Designing a minibinder for a Mor transcription activator family protein

The binder covers a largely helical surface of its target, a Mor transcription activator family protein from Methyloversatilis. Aromatic side chains lie there among polar and charged ones, with loops alongside.

Target sequence: MKLPDRYPELLAVLVVDIQERLLQPGSPLVGIDQDEVCRAAFLLAERTRTVLGGLRPGMLRKVPASELASAEPETYGRLGRAIDDVFRPWVDSEFARQALAWQVFESIRTVFRGGFRIPCGRSLHGERDDEMFAAFKGDYKAVAAEFGMSDERARQIINARIAAERSARQSTLFE

Starting binder, 65 residues: MSRKARRLVRVLRDAYAFYRAWDPDAPIPSDAEIRAEVSRYLESMGLPGLDPDEIAREMIEYIRR

Modelled complex:
Amino acid sequence: MKLPDRYPELLAVLVVDIQERLLQPGSPLVGIDQDEVCRAAFLLAERTRTVLGGLRPGMLRKVPASELASAEPETYGRLGRAIDDVFRPWVDSEFARQALAWQVFESIRTVFRGGFRIPCGRSLHGERDDEMFAAFKGDYKAVAAEFGMSDERARQIINARIAAERSARQSTLFE
Amino acid sequence: MSRKARRLVRVLRDAYAFYRAWDPDAPIPSDAEIRAEVSRYLESMGLPGLDPDEIAREMIEYIRR
């Protein structure tokens, strides 16, 4: 599969890692058109960038995925749903889809290990996102208007930063 | 239970709870549905040498409590 020109290096690594997992001989996706599976891997990397952009998910690597999704449903729960939707047309088994989505999420946290930041959009938006979080006073619409984005996008970004702040509370789970 | 089976049960439990958090209105499966899903999962993933009944019991215990 051909990646966009100047695609971020760690996202390209993520696409390849997801492709390898989905194309394994024991995969529930055996028998699906390989080009479709490869396009799905790219779609999953792009959804990861959209939902988790600017975050360092490797910093939360040892937190159970279910705890992150319960605490931050607009971020990690939404990501889980987005991943499951990709597999639903091909995989009837609910448990297989759930396990695949879990594996994709774990791949994300593994590829972005050591606190690597997931790129936002066409450039890294870490500084913008930090400024948004600093300006956030509980009103997602106000921050969205100030920074020129949709309410949904601002909510995604702010909730991702709230999850990062909670990593200090959850550092005891890594000890 | 084997080390591989324990690892799979941990993954399946976390994956199940992961999706319950974003879809709390989803129906909770019956014991029969859980057994069927575990069997289907092991077959489709090509995981020979694992006992479906053992894994299903662990999932039922988790989902029920």

All structures, and all verdicts on whether binding rises, falls or holds, come from computation rather than measurement. Each variant is built from the running best, initially the starting binder, and compared with it. Substitutions carry forward only when a variant becomes the running best.

True or false: would D14A+Y16F+R40K+Y41Q boost affinity? In binder helix 1, Asp14 rests against target Trp102, and Tyr16 grazes Phe95 and Gln98. In helix 2, Arg40 meets target Ser93, and Tyr41 meets Phe95 and Ala96.

Result: False; predicted affinity goes down. The variant cannot be placed reliably on the target. Losing the Tyr41 ring may matter, but four simultaneous substitutions obscure the cause.

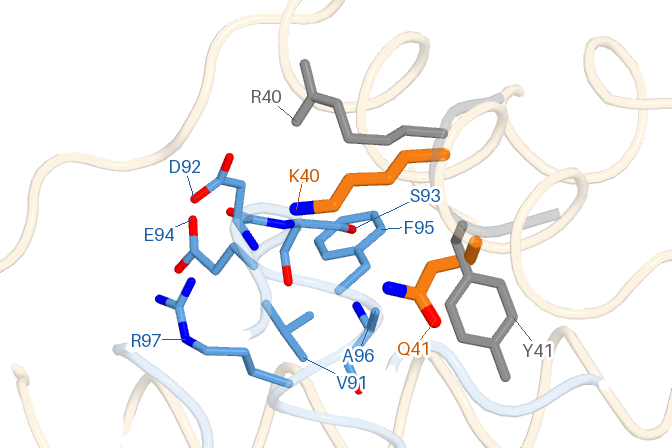
Y41Q and R40K overlaid on the earlier pose near target Ser93, Phe95 and Ala96, with old side chains gray, new ones orange and target residues blue. Only one of the repeated predictions is pictured each time, with dashes for its possible hydrogen bonds; the discussion ignores those that don't recur across predictions.

Is binding worse or better with L12K+A17K+F18L+I34Y? Binder Leu12 brushes target Phe95 and Ala99, Ala17 brushes Ser66, Phe18 contacts Ala65 and Gly80, and Ile34 contacts Phe95.

Result: Worse, by prediction, with no dependable binding geometry. Added charge or bulk near the nonpolar ring of target Phe95 could contribute.

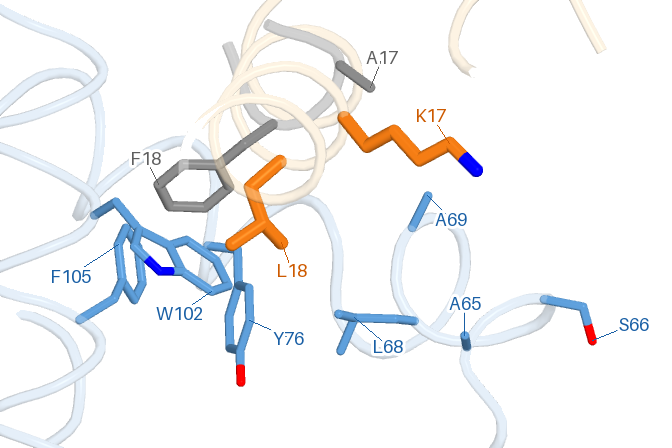
F18L and A17K near target Ala65, Ser66 and Trp102.

What does D14M alone do to affinity? It replaces the binder's aspartate beside target Trp102.

Result: It reduces predicted affinity. Methionine often suits an aromatic neighbor, but no clear arrangement emerges, so contacts cannot explain the loss.

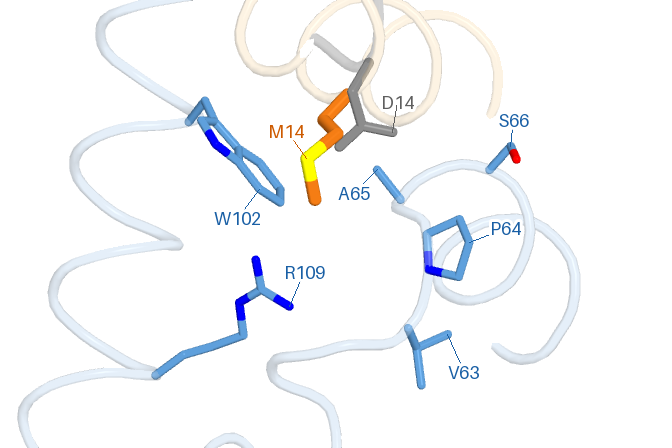
D14M near target Ala65, Ser66 and Trp102.

How does Y41R change affinity? Binder Tyr41 lies against target Phe95 and Ala96.

Result: It probably lowers it, and the modelled placement is uncertain. Charged arginine may be a poor replacement for a ring on this nonpolar patch.

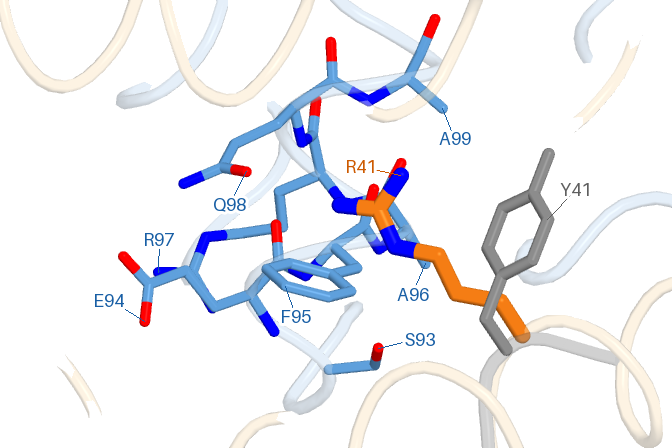
Y41R overlaid on the earlier pose near target Phe95 and Ala96.

Suppose Y41V were introduced instead, at the same contact with target Phe95 and Ala96. What would happen to binding?

Result: It is expected to weaken, again without a settled placement. Since both arginine and small, nonpolar valine fare worse, tyrosine's broad ring may be what counts.

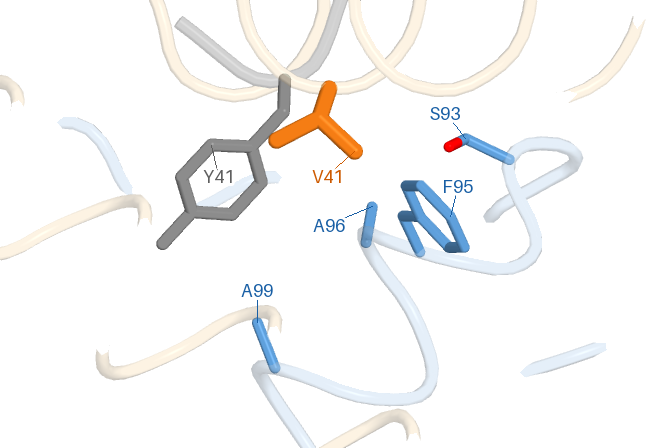
Y41V near target Phe95, Ala96 and Ala99.

How does L12V+A15E+E37Y+Y41R change binding? Binder Leu12 and Tyr41 border target Phe95, while Ala15 meets Gln98 and Trp102. Binder Glu37 hydrogen-bonds to target Ser93 and the Glu94 backbone.

Result: It erodes predicted binding. The new contacts are unresolved. Y41R is already unfavorable alone, and the effects of the others cannot be separated.

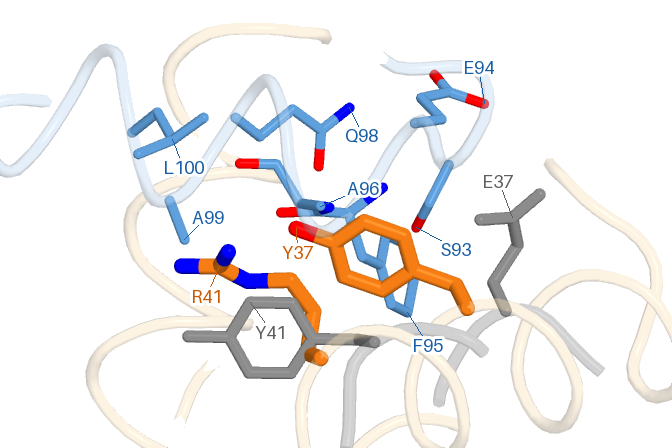
E37Y and Y41R overlaid on the earlier pose near target Ser93, Glu94 and Phe95.

True or false: would D14M+A15G+Y16F+Y19H boost affinity? All lie in binder helix 1, where Asp14 and Ala15 touch target Trp102, Ala15 and Tyr19 touch Gln98, and Tyr16 skims Phe95 and Gln98.

Result: True; predicted affinity rises greatly, and this becomes the running best. Binder His19 hydrogen-bonds to target Gln98, Met14 lies against Trp102, and Gly15 and Phe16 make only light contact. Binder Val11 gains contacts with target Ala99 and Gln103, while Tyr41 loses Phe95. The new hydrogen bond and the room left by glycine may help the helix settle, though no substitution earns sole credit. D14M is unfavorable alone, so its context appears to matter.

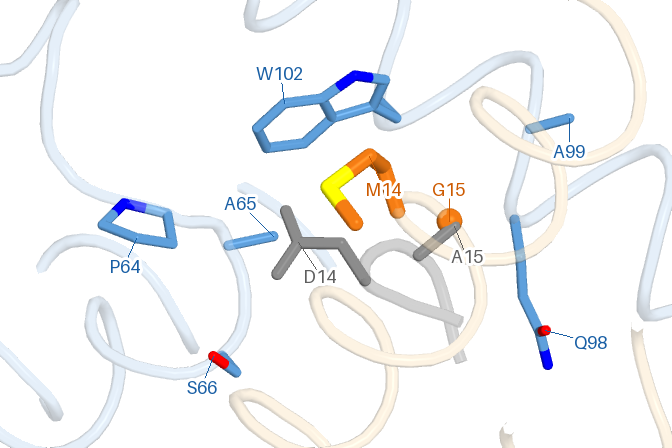
D14M and A15G near target Gln98, Ala99 and Trp102.

Is binding worse or better with F16L+A17Y+F18H+L47V? Binder Phe16 skims target Phe95 and Gln98, Ala17 meets Ala65 and Ser66, and the loop residue Leu47 meets Gly26. Binder Phe18 nestles among target Leu68, Gly80, Ala101, Trp102 and Phe105.

Result: Far worse, by prediction, with no trustworthy placement. Crowding by the much larger Tyr17 is one possibility among several.

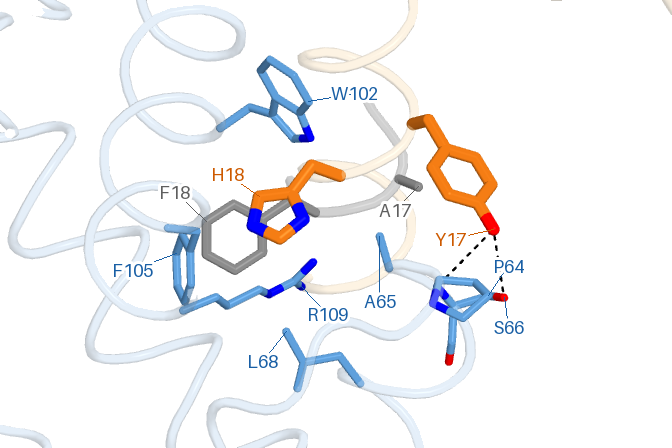
F18H and A17Y near target Ala65, Ser66, Trp102 and Phe105.

What does V11I+F18R+E37A+M59F do to affinity? Binder Val11 touches target Ala99 and Gln103, Phe18 adjoins Trp102 and Phe105, Glu37 bonds to Ser93 and Glu94, and Met59, in helix 3, touches Phe95.

Result: It sharply reduces predicted affinity and leaves the geometry unclear. Alanine cannot supply Glu37's side-chain hydrogen bonds, and binder Arg18 might be repelled by target Arg109.

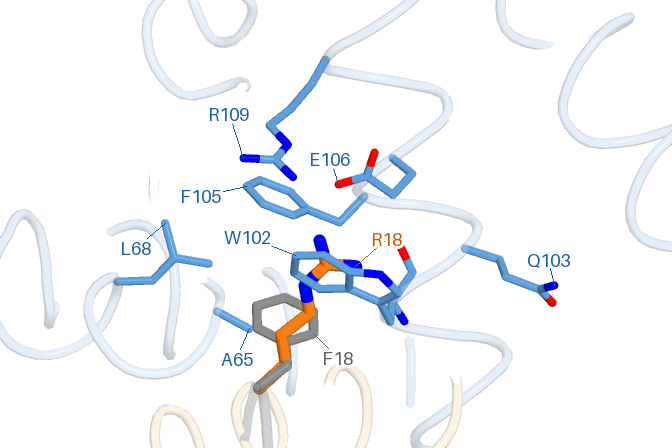
F18R overlaid on the earlier pose near target Trp102, Phe105 and Arg109.

How does F18E change affinity? The binder's ring sits among target Leu68, Gly80, Ala101, Trp102 and Phe105.

Result: It raises predicted affinity, giving a new running best. Binder Glu18 still touches target Trp102 and Phe105, and adds a hydrogen bond to Tyr76 and a salt bridge to Arg109. Binder Trp22 gains contacts with target Tyr76 and Phe105, while binder Val11 and Ala17 lose some of theirs. The new polar partners seem to outweigh both these losses and the nearby negative charge of target Glu106.

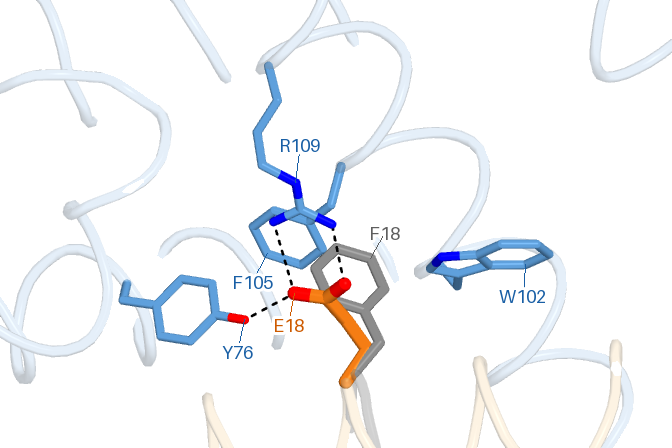
F18E, with the old binder overlaid on the new pose, near target Tyr76, Trp102, Phe105 and Arg109.

Suppose E18M replaced the binder glutamate that pairs with target Tyr76 and Arg109. What would happen to binding?

Result: It is expected to weaken greatly. Met18 contacts target Leu68, Ala101 and Trp102, but the hydrogen bond and salt bridge are gone. Nonpolar contact apparently cannot compensate.

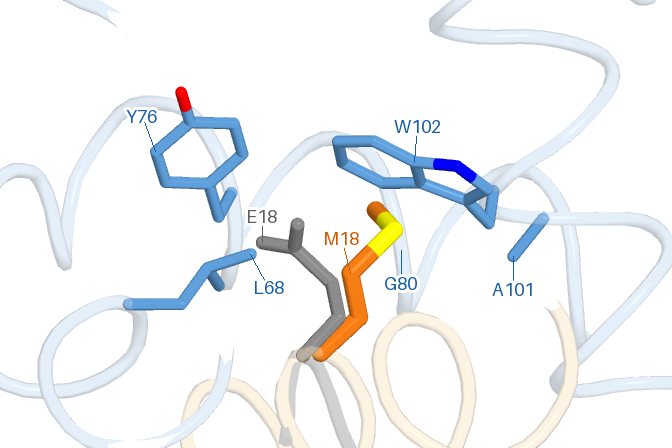
E18M, with the old binder overlaid on the new pose, near target Leu68, Tyr76 and Trp102.

Briefly, how does R3D change binding? Arg3, early in binder helix 1, has no persistent contact with the target.

Result: It boosts predicted binding, and the variant becomes the running best. Asp3 makes no lasting contact either, though binder Tyr41 regains target Phe95. An acidic residue near a helix's amino end can stabilize it, so the benefit may be indirect.

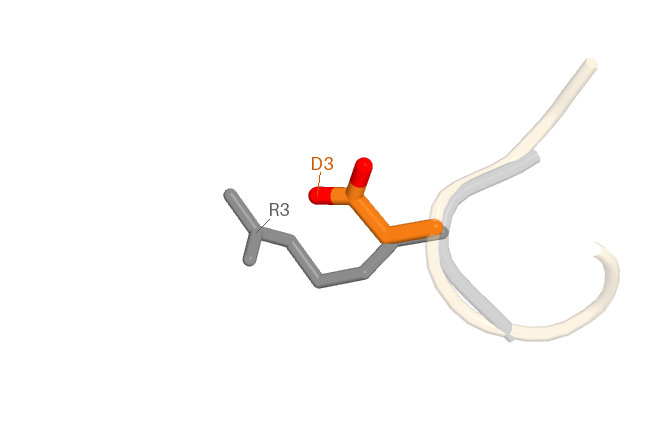
R3D, with no target residue near enough to draw.

True or false: would V11P+E18L+E37Y+Y41L boost affinity? Binder Val11 touches target Trp102, Glu18 pairs with Tyr76 and Arg109, Glu37 bonds to Ser93 and the Glu94 and Phe95 backbone, and Tyr41 meets Pro28, Phe95 and Ala96.

Result: False; predicted affinity falls steeply, and no reliable complex emerges. Removing both bonding glutamates is probably costly, and proline may distort helix 1.

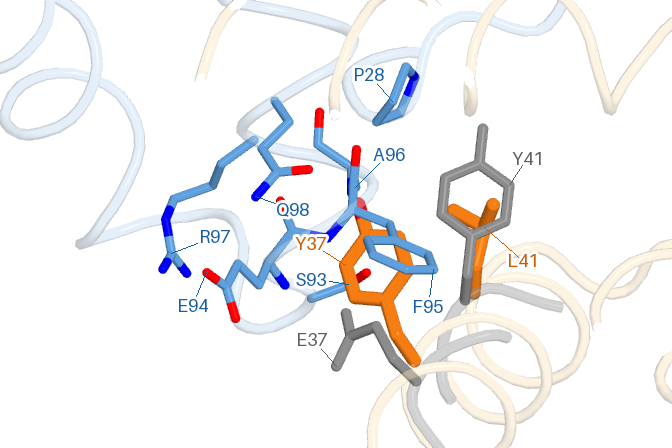
E37Y and Y41L overlaid on the earlier pose near target Pro28, Ser93 and Phe95.

Is binding worse or better with K4Q? Lys4, in binder helix 1, has no regular partner on the target.

Result: Neither; predicted binding is about the same, and the running best keeps Lys4. Gln4 also lacks a partner. Binder Tyr41 loses target Phe95, suggesting that this contact alone does not explain the gain from R3D.

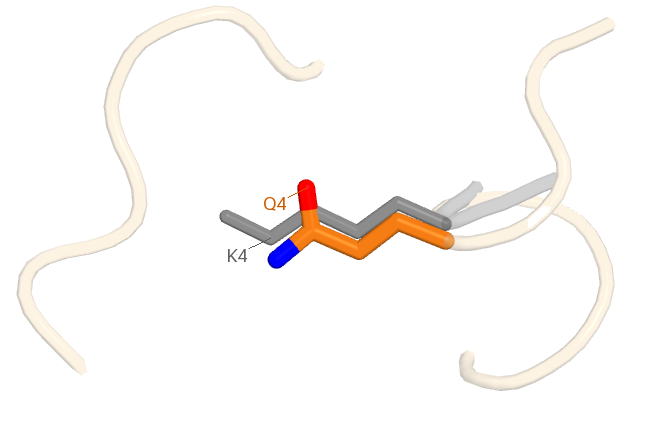
K4Q, with no target residue near enough to draw.

What does G15L+F16Y+I34T+E37D do to affinity? Binder Gly15 skims target Gln98, Ala99 and Trp102, Phe16 and Ile34 border Phe95, and Glu37 bonds to the stretch from Ser93 to Phe95.

Result: It greatly reduces predicted affinity, leaving the placement in doubt. Leucine may crowd the interface, threonine offers less nonpolar surface, and aspartate may fall short of glutamate's partners.

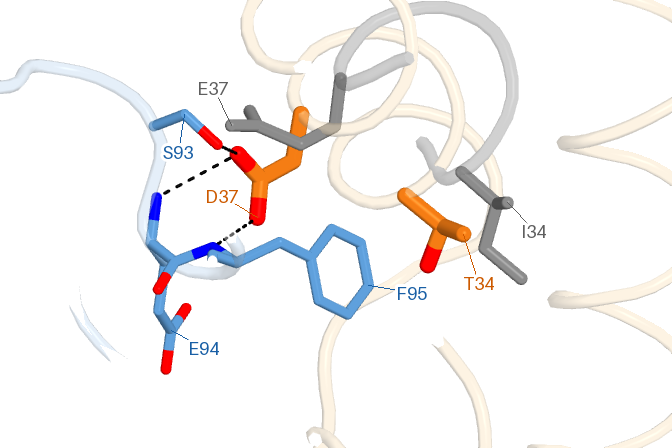
E37D and I34T near target Ser93, Glu94 and Phe95.

How does M14A+G15A+W22F+E37L change affinity? Binder Met14 and Gly15 face target Trp102, and Glu37 bonds around Ser93. Binder Trp22 spans target Tyr76, Gly77, Gly80, Arg81, Asp84 and Phe105.

Result: It is predicted to lower it substantially. New contacts cannot be assigned, but a smaller ring at 22 and the loss of hydrogen-bonding ability at 37 are plausible causes.

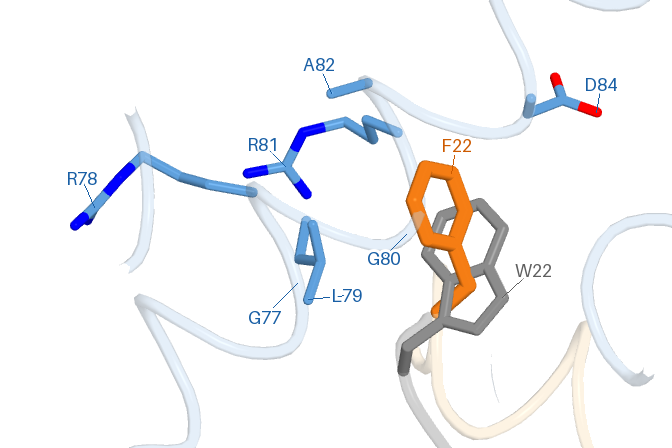
W22F overlaid on the earlier pose near target Gly77, Gly80, Arg81 and Asp84.

Suppose E18M were introduced now that the binder carries Asp3. Glu18 still pairs with target Tyr76 and Arg109. What would happen to binding?

Result: Again, it is expected to weaken greatly. Met18 touches target Ala101, Trp102 and Phe105, while binder Trp22 loses Tyr76 and Phe105. The repeat supports the inference that glutamate's polar bonds matter here.

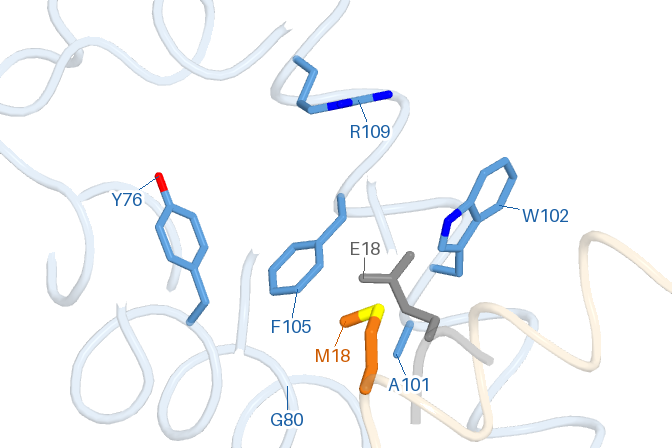
E18M near target Tyr76, Trp102, Phe105 and Arg109.

In short, how does M14Q+F16Y+E18V+V38A change binding? Binder Met14 meets target Trp102, Phe16 grazes Phe95 and Gln98, Glu18 pairs with Tyr76 and Arg109, and Val38 touches Phe95.

Result: It severely erodes predicted binding, with no well-defined fit. Losing Glu18 is a likely contributor, though perhaps not the only one.

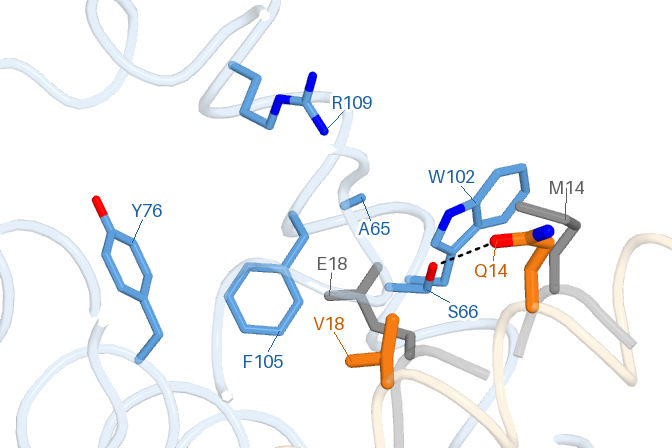
E18V and M14Q near target Tyr76, Trp102 and Arg109.

True or false: would V38A alone boost affinity? Val38, in binder helix 2, sits against target Phe95.

Result: False; predicted affinity drops sharply, and the binder's position becomes uncertain. Trimming valine may leave a gap beside the target's ring or loosen the binder's own core.

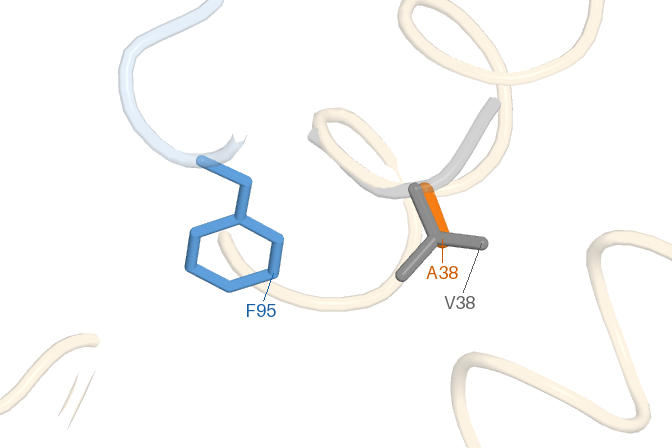
V38A overlaid on the earlier pose beside target Phe95.

The best design overall carries R3D+D14M+A15G+Y16F+F18E+Y19H. It is predicted to bind far better than the starting binder, and its interface is modelled with confidence.

Final binder: MSDKARRLVRVLRMGFAEHRAWDPDAPIPSDAEIRAEVSRYLESMGLPGLDPDEIAREMIEYIRR

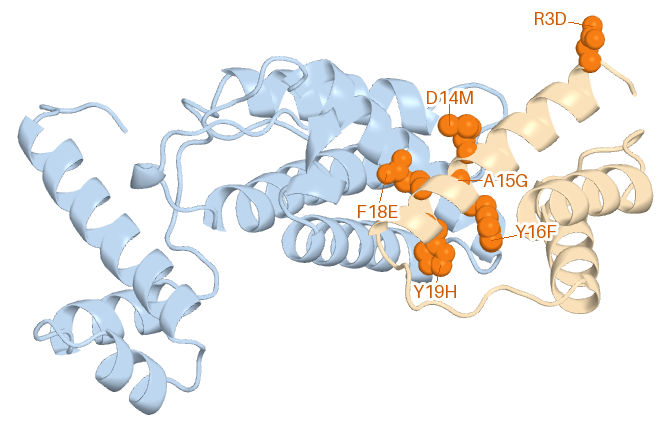
The final complex, with the target pale blue, the binder pale orange and side chains that differ from the start as orange spheres.

On binder helix 1, the predictions favor glutamate at 18, reaching target Tyr76 and Arg109, and keep a broad tryptophan at 22 against the neighboring surface. Binder Val11 and Met14 give target Trp102 nonpolar company, and His19 hydrogen-bonds to Gln98, although Met14, Gly15, Phe16 and His19 are supported only as a set. Away from the interface, aspartate is favored over arginine at 3.

Around target Phe95, the favored design keeps a nonpolar cradle of binder Leu12, Ile34, Val38, Tyr41 and Met59. Binder Glu37 bonds to target Ser93 and the adjoining backbone, and Met45 covers the target loop from Gly26 to Pro28. The predictions argue against methionine at 18, alanine at 38, and arginine or valine at 41. Replacing Glu37 also looks unfavorable, though that evidence comes only from combined substitutions.